Engineer: An aspartate sits on a strand of our target, the CRISPR-associated endoribonuclease Cas2, right beside a hydrophobic patch. A 69-residue minibinder is modelled against that site.

The target is MYVIVVYDVEQARVAKVCKYLRRYLHWVQNSAFEGEITEAQLEKLKSGLKKIVDPDCDSIYIYRLPQERYLHKEVIGQKKANLEQFLD

The starting binder is SRERKRRRLRRALNDFFAAFDAARAVVRRRGGPGARIKNSPSDDPAIRRAKRELIAAHRRFVRAYDALQ

A model of the two together, with the target as the first chain:
């Protein structure tokens, strides 16, 4: 499946997050990674990122782009972080 | 065509990445290096504009993906 990651992470943890993401995905720009990975790889990626982030102030947004299904979004970090509701 | 829809999706993705980075930069410039993008409303006009542009880019990305299905 194709996966996209964007993140807003504190400087103290950014290098570790980037290093971990590079194991699975291609760096696109500053805070964005993307690429084709398996479901097992995605689960490992999520597990590792959870050990690195501070859930009180970091946010990692993960989008799954399956060819024949709805877009699936997941957030690691801040509770109720939702890009679609920033207008309010 | 499918090819046109794929190009539109790639463009929308790149625009979303750029808008996300721009919003991060504005938030940190206005609130300091520890500041993060938040769901809560902001009184800062620069942050409000950056968040509106991010939301618009995100919506275009979602719509471009849906159109490809």
């Amino acid at each position: 499946m194709y996966v996209i990651v964007v993140y807003d992470v504190e400087q103290a943890r950014v290098a570790k997050v980037c290093k971990y993401l590079r194991r699975y995905l291609h760096w696109v720009q500053n805070s964005a990674f993307e690429g084709e990975i398996t479901e097992a790889q995605l689960e490992k990626l999520k597990s590792g990122l959870k050990k690195i982030v501070d859930p009180d102030c970091d946010s990692i947004y993960i989008y799954r782009l399956p060819q024949e299904r709805y877009l699936h979004k997941e957030v690691i970090g801040q509770k109720k972080a939702n890009l679609e509701q920033f207008l309010d | 065509s499918r090819e046109r829809k794929r190009r539109r999706l790639r463009r929308a993705l790149n625009d979303f990445f750029a808008a996300f980075d721009a919003a991060r930069a504005v938030v940190r410039r206005r609130g300091g290096p520890g500041a993060r993008i938040k769901n809560s409303p902001s009184d800062d006009p620069a942050i409000r504009r950056a968040k509106r542009e991010l939301i618009a880019a995100h919506r275009r990305f979602v719509r471009a993906y849906d159109a490809l299905q």

Analyst: That aspartate is Cas2 Asp8. The binder's first helix lies across the neighbouring strands, its loop reaches Cas2 Phe86, and its second helix runs from Cas2 Leu87 to Leu71. Every structure and binding effect here is computed, not measured.

Engineer: Each trial alters the incumbent, the best binder so far. In the first helix, Arg28 forms a salt bridge with Cas2 Asp8. In the second, His58 hydrogen-bonds to Cas2 Tyr63 and touches Leu83 and Glu84. How's binding affected by Arg28 to Asn with His58 to Ser?

Analyst: Very negatively, the predictions say. Asn28 has no steady partner and Ser58 only grazes Cas2 Tyr63. Both are probably too short to reach properly.

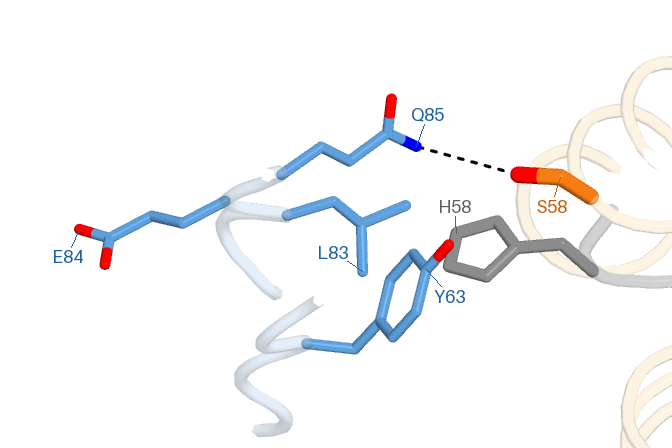
His58 to Ser near Cas2 Tyr63, Leu83 and Glu84, with the old side chain gray, the new orange and target residues blue. Throughout, dashed lines are the polar contacts of just the one model drawn; a bond that most other predictions lack is treated as absent in the text.

Engineer: On the first helix, Arg10 pairs with Cas2 Glu34, and Phe20 rests on Cas2 Val6, Tyr7, Asp8, Tyr61 and Leu83. What consequence do Arg10 to Met and Phe20 to His have?

Analyst: Predicted binding becomes much weaker, with no reliable placement of the binder. Losing a charge pair could contribute, as could putting a polar ring in a largely hydrophobic spot.

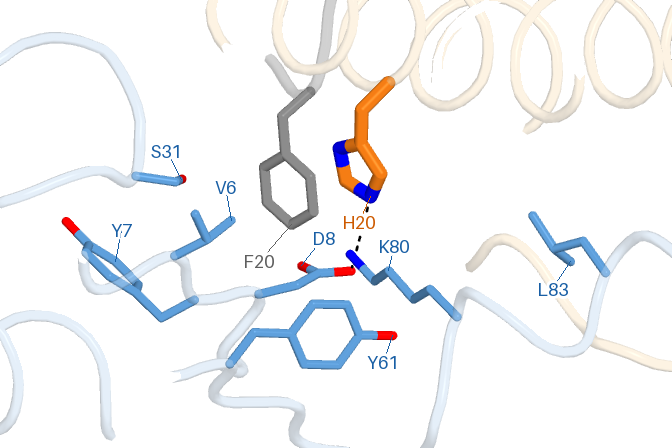
Phe20 to His near Cas2 Val6, Tyr61 and Leu83.

Engineer: Arg24 bridges to Cas2 Asp8 and touches Ser31, while the loop's Pro41 brushes Cas2 Asp88. If the binder carried Arg24 to Ala and Pro41 to Ala, would binding get stronger?

Analyst: No, it's predicted to stay about the same, so the incumbent stands. Neither alanine makes steady contact. That salt bridge seems dispensable, perhaps because binder Arg28 also serves Cas2 Asp8.

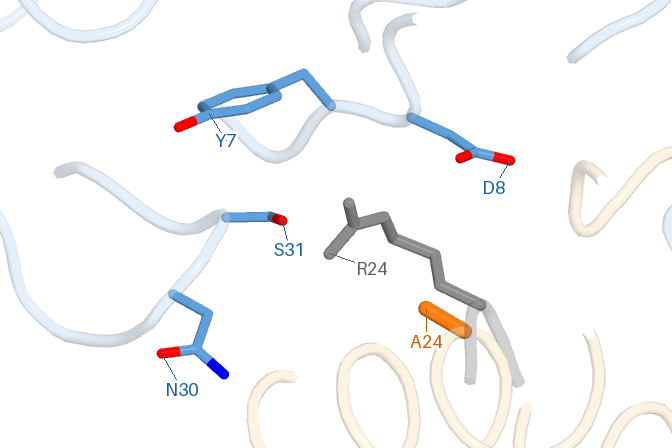
Arg24 to Ala near Cas2 Asp8 and Ser31.

Engineer: In the loop, Arg36 touches Cas2 Asp8 and Glu10, and Asn39 hydrogen-bonds to the backbone of Cas2 Lys80 and Asn82. The second helix's Tyr65 lies against Cas2 Leu65, Tyr70 and Leu71. How do Arg36 to Glu, Asn39 to Ser and Tyr65 to Glu affect binding?

Analyst: Very negatively in the model, which finds no convincing complex. Glu36 would plausibly repel its acidic neighbours, and Glu65 trades aromatic packing for charge.

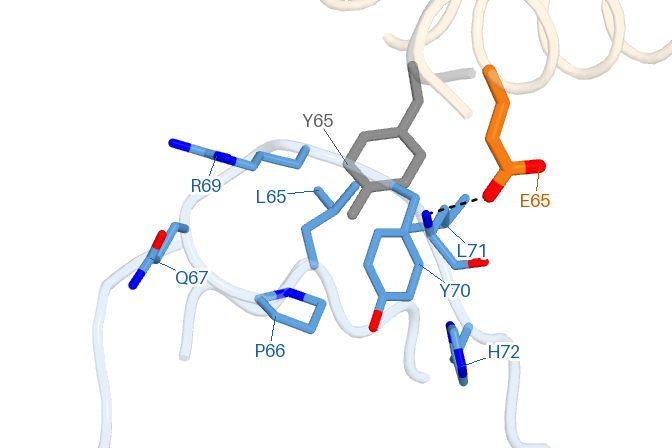
Tyr65 to Glu near Cas2 Leu65, Tyr70 and Leu71.

Engineer: On the second helix, Phe61 contacts Cas2 Tyr63, Leu65 and Leu71, and Val62 skims that last leucine. What follows from Phe61 to Tyr and Val62 to Met, together with Asn39 to Ser?

Analyst: Computed binding becomes much weaker, and the binder sits differently. Ser39 meets Cas2 Cys57, Met62 has no steady partner, and Tyr61 keeps Cas2 Tyr63 but exchanges the leucines for a hydrogen bond to Arg64's backbone. Its hydroxyl may suit the hydrophobic patch poorly.

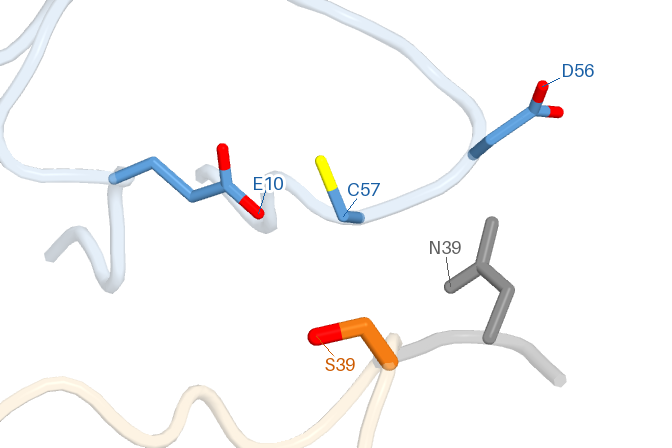
Asn39 to Ser near Cas2 Glu10, Asp56 and Cys57, with the old binder laid onto the new pose.

Engineer: The second helix's Leu54 rests on Cas2 Phe86, and the terminal Gln69 brushes Cas2 Pro66 through Arg69. Would Leu54 to Trp and Gln69 to Leu strengthen binding?

Analyst: No, it's expected to weaken instead. Trp54 reaches Cas2 Tyr61 and Leu69 touches Cas2 Gln67, but binder Phe16 and Ile37 lose Cas2 Leu83 and Phe86, respectively. The bulky ring may displace that target helix.

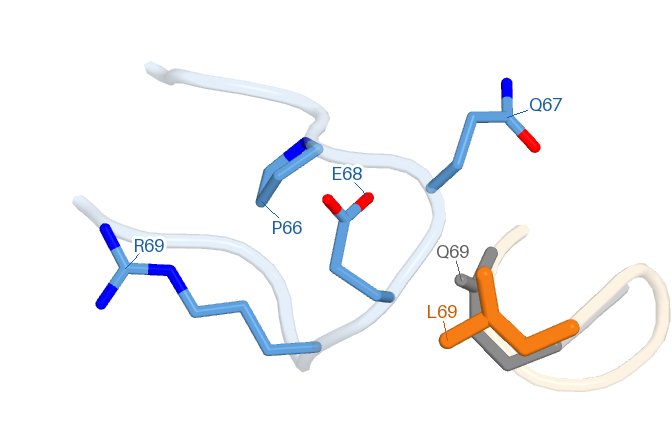
Gln69 to Leu near Cas2 Pro66, Gln67, Glu68 and Arg69.

Engineer: Leu9, in the first helix, has no steady partner, and the loop's Lys38 grazes Cas2 Phe86. How's binding affected by Leu9 to Phe and Lys38 to His?

Analyst: Positively, by prediction, making this the incumbent. Phe9 brushes Cas2 Leu65, while His38 nestles among Cas2 Cys57, Gln78, Ala81 and Phe86. That ring's packing may outweigh the hydrogen bonds binder Asn39 loses, though neither substitution appears alone.

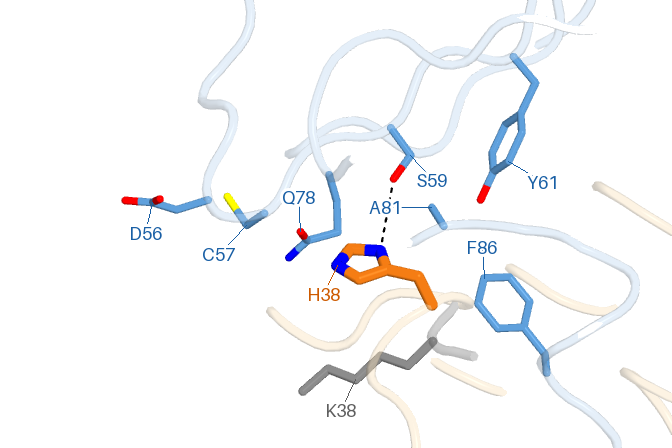
Lys38 to His near Cas2 Cys57, Gln78, Ala81 and Phe86.

Engineer: The first helix's Asp21 hydrogen-bonds to Cas2 Gln29, Asn30 and Ser31. The second's Ile55 touches Cas2 Glu84 and Leu87. What do Asp21 to Val and Ile55 to Val do?

Analyst: Predicted binding becomes far weaker, and no trustworthy pose emerges. Valine's side chain cannot hydrogen-bond to that polar turn, and at 55 it probably covers less surface.

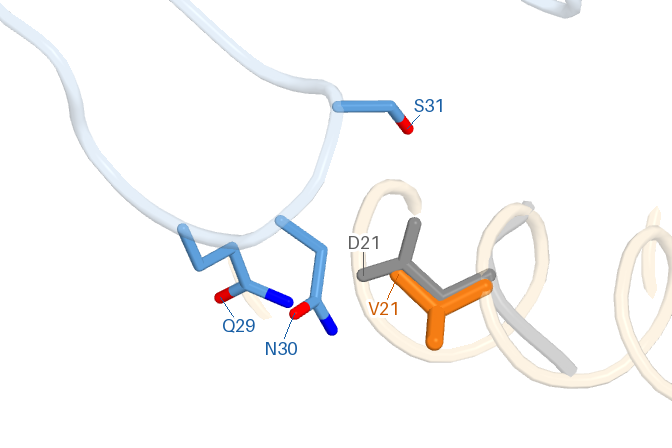
Asp21 to Val near Cas2 Gln29, Asn30 and Ser31, with the variant laid onto the earlier design's pose.

Engineer: Phe20 still covers Cas2 Val6 and Tyr61. The loop's Ile37 touches Cas2 Phe86 and Asp8, hydrogen-bonding to the latter through its backbone. With Phe20 to Leu and Ile37 to Glu, would binding get stronger?

Analyst: No, it would weaken sharply in the model, leaving the placement uncertain. Leucine may underfill the ring's space, and Glu37 would bring like charge beside Cas2 Asp8.

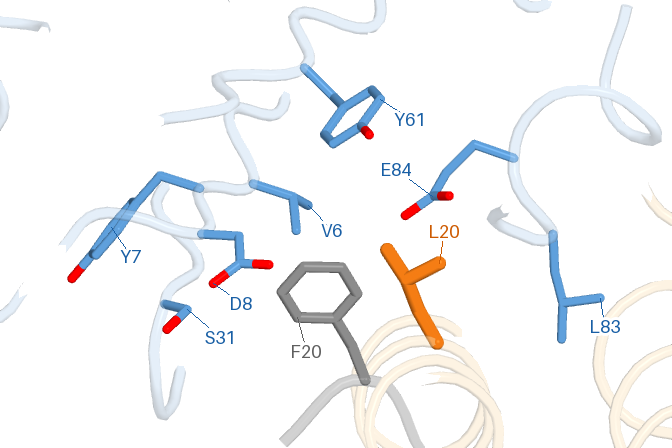
Phe20 to Leu near Cas2 Val6, Tyr61 and Leu83.

Engineer: Arg28 now bonds to both Cas2 Asp8 and Val9's backbone, while Leu54 just reaches Cas2 Leu83. How's binding affected by Arg28 to Tyr and Leu54 to Phe?

Analyst: Negatively, as computed. Tyr28 finds no steady partner. Phe54 settles on Cas2 Leu83, but binder Lys51 loses Cas2 Phe86. The missing salt bridge or crowding could be responsible.

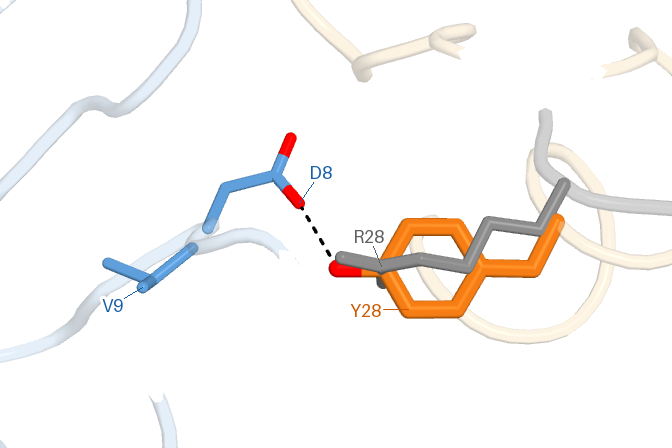
Arg28 to Tyr near Cas2 Asp8 and Val9.

Engineer: Phe61 now contacts Cas2 Ile4, Tyr63 and Leu71, and Val62 still skims that leucine. What consequence do Phe61 to Tyr and Val62 to Glu have?

Analyst: Expected binding becomes much weaker, with no dependable arrangement. Added polarity probably suits this patch badly, although Tyr61 never appears without a change at 62.

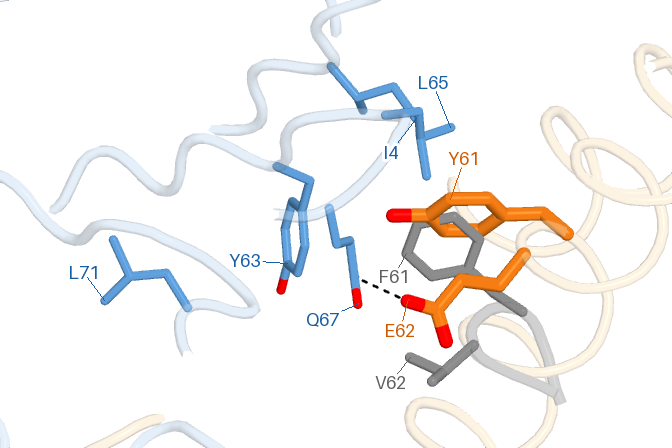
Phe61 to Tyr and Val62 to Glu near Cas2 Ile4, Tyr63 and Leu71.

Engineer: Asp21 holds the Cas2 turn around Asn30, Arg24 pairs with Cas2 Asp8, and the second helix's Arg52 touches Cas2 Leu87. Would Asp21 to Ser, Arg24 to Pro and Arg52 to Lys strengthen binding?

Analyst: No, it's predicted to weaken greatly, with no credible pose. Since alanine is tolerated at 24, I suspect proline disrupts the helix. Ser21 may also fall short of the turn.

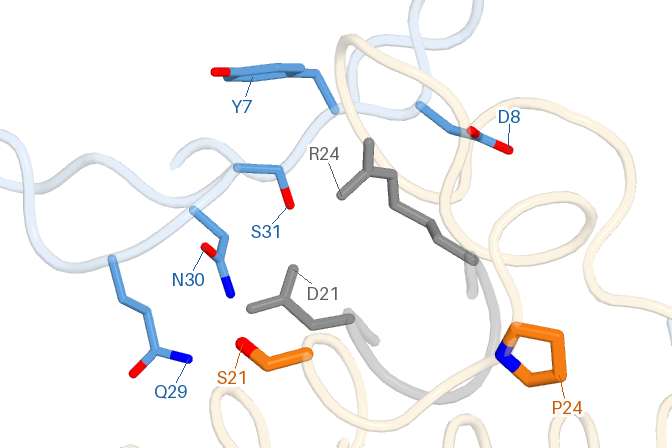
Asp21 to Ser and Arg24 to Pro near Cas2 Asp8, Asn30 and Ser31, with the variant laid onto the earlier design's pose.

Engineer: In the first helix, Phe16 covers Cas2 Val6, Tyr63 and Leu83, and Phe17 covers Cas2 Ile4, Val6, Val28, Gln29 and Ala32. How do Phe16 to Leu and Phe17 to Thr affect binding?

Analyst: Very negatively, by prediction, and the binder can't be placed reliably. Smaller side chains likely leave the hydrophobic centre poorly filled.

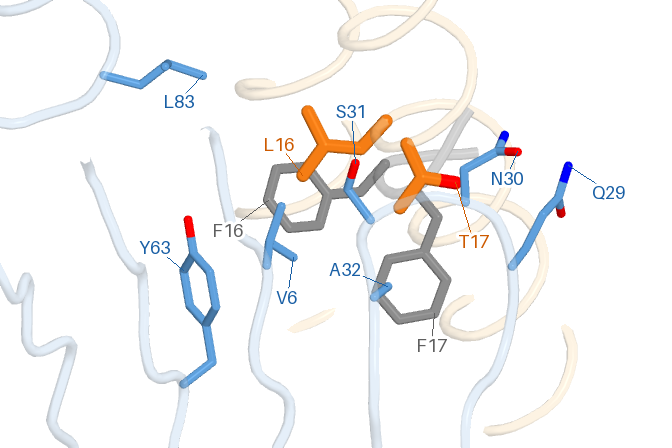
Phe17 to Thr and Phe16 to Leu near Cas2 Val6, Ala32 and Tyr63.

Engineer: The first helix's Ala18 grazes Cas2 Gln29, and the second's Arg59 grazes Cas2 Glu84. What follows from Ala18 to Val and Arg59 to Glu?

Analyst: Modelled binding becomes weaker. Val18 adds no real contact and Glu59 has no steady partner. Such light contacts explain little, though repulsion from Cas2 Glu84 is plausible.

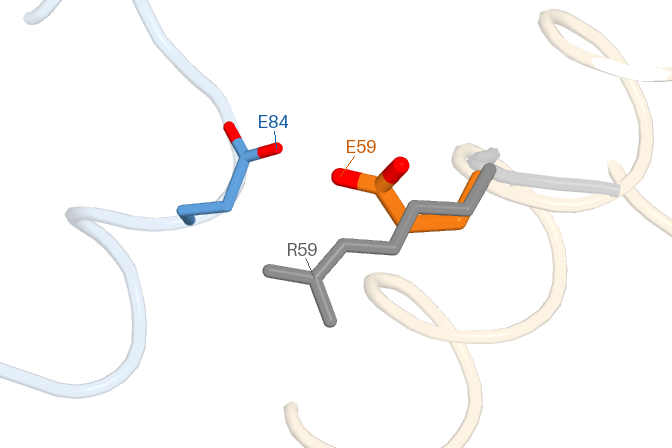
Arg59 to Glu near Cas2 Glu84.

Engineer: The loop's Ser42 has no steady partner, and His58 still hydrogen-bonds to Cas2 Tyr63. If the binder carried Ser42 to Asn and His58 to Glu, would binding get stronger?

Analyst: Yes, it's predicted to, and this becomes the incumbent. Asn42 makes no steady contact here. Glu58 keeps the hydrogen bond, touches Cas2 Leu83 and forms a salt bridge with Cas2 Lys73. Unlike serine, it apparently has both reach and complementary charge.

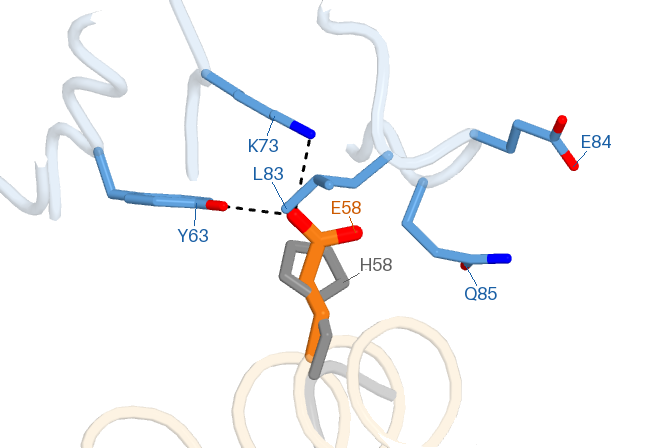
His58 to Glu near Cas2 Tyr63, Lys73 and Leu83.

Engineer: Ala18 grazes Cas2 Gln29, Arg24 pairs with Cas2 Asp8, and the second helix's Asp66 touches Cas2 Tyr70. How's binding affected by Ala18 to Asp, Arg24 to Gln and Asp66 to Glu?

Analyst: Positively in the predictions, so these carry forward too. Asp18 hydrogen-bonds to Cas2 Gln29, and Gln24 to Cas2 Asp8, Ser31 and Tyr7's backbone, while Glu66 has no steady partner. The richer polar network probably helps, though no single substitution can take the credit.

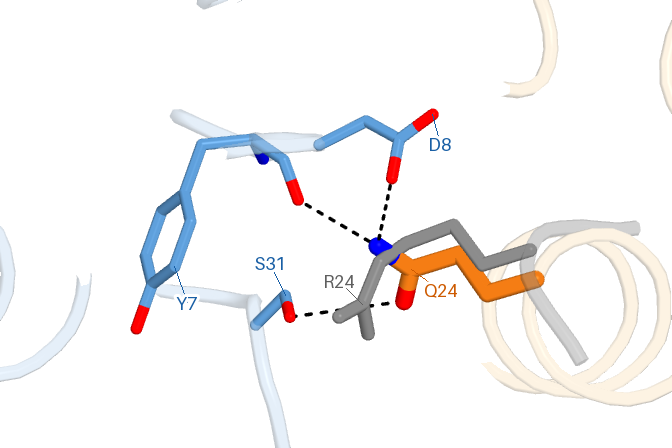
Arg24 to Gln near Cas2 Tyr7, Asp8 and Ser31.

Engineer: Which design is best overall?

Analyst: That one, predicted to bind far better than the start. It gains Phe9, Asp18, Gln24, His38, Asn42, Glu58 and Glu66.

Its sequence is SRERKRRRFRRALNDFFDAFDAAQAVVRRRGGPGARIHNSPNDDPAIRRAKRELIAAERRFVRAYEALQ

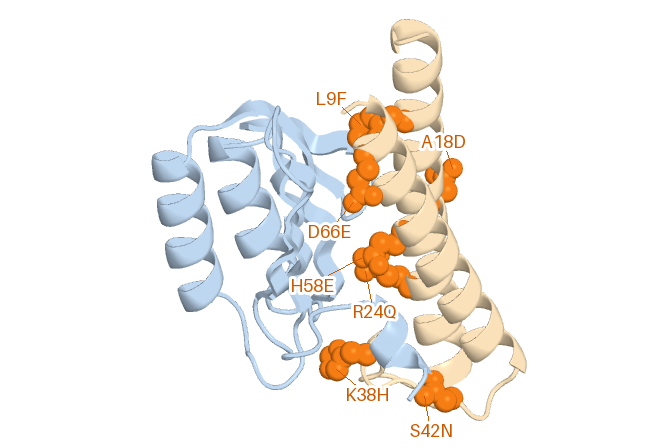
The final complex, with Cas2 pale blue, the binder pale orange and side chains that differ from the start as orange spheres.

Engineer: So what does Cas2 want from a binder?

Analyst: The predictions favor phenylalanines at binder positions 16, 17 and 20 over the target strands around Val6, with hydrophobic Ile37 and Ile55 against its Phe86 and Leu87, and aromatic Phe61 and Tyr65 against its Leu71. Around that core they favor hydrogen-bonding side chains at 18, 21 and 24 for Cas2 Gln29, Asn30 and Asp8, a histidine at 38, and a glutamate at 58 for Cas2 Tyr63 and Lys73.

Since the substitutions come in groups, the cautions are inferences. Avoid shrinking the core or making it polar, enlarging position 54, putting proline in the first helix, dropping the arginines at 10 and 28, or placing acids at 36, 37 and 59, which face the target's own.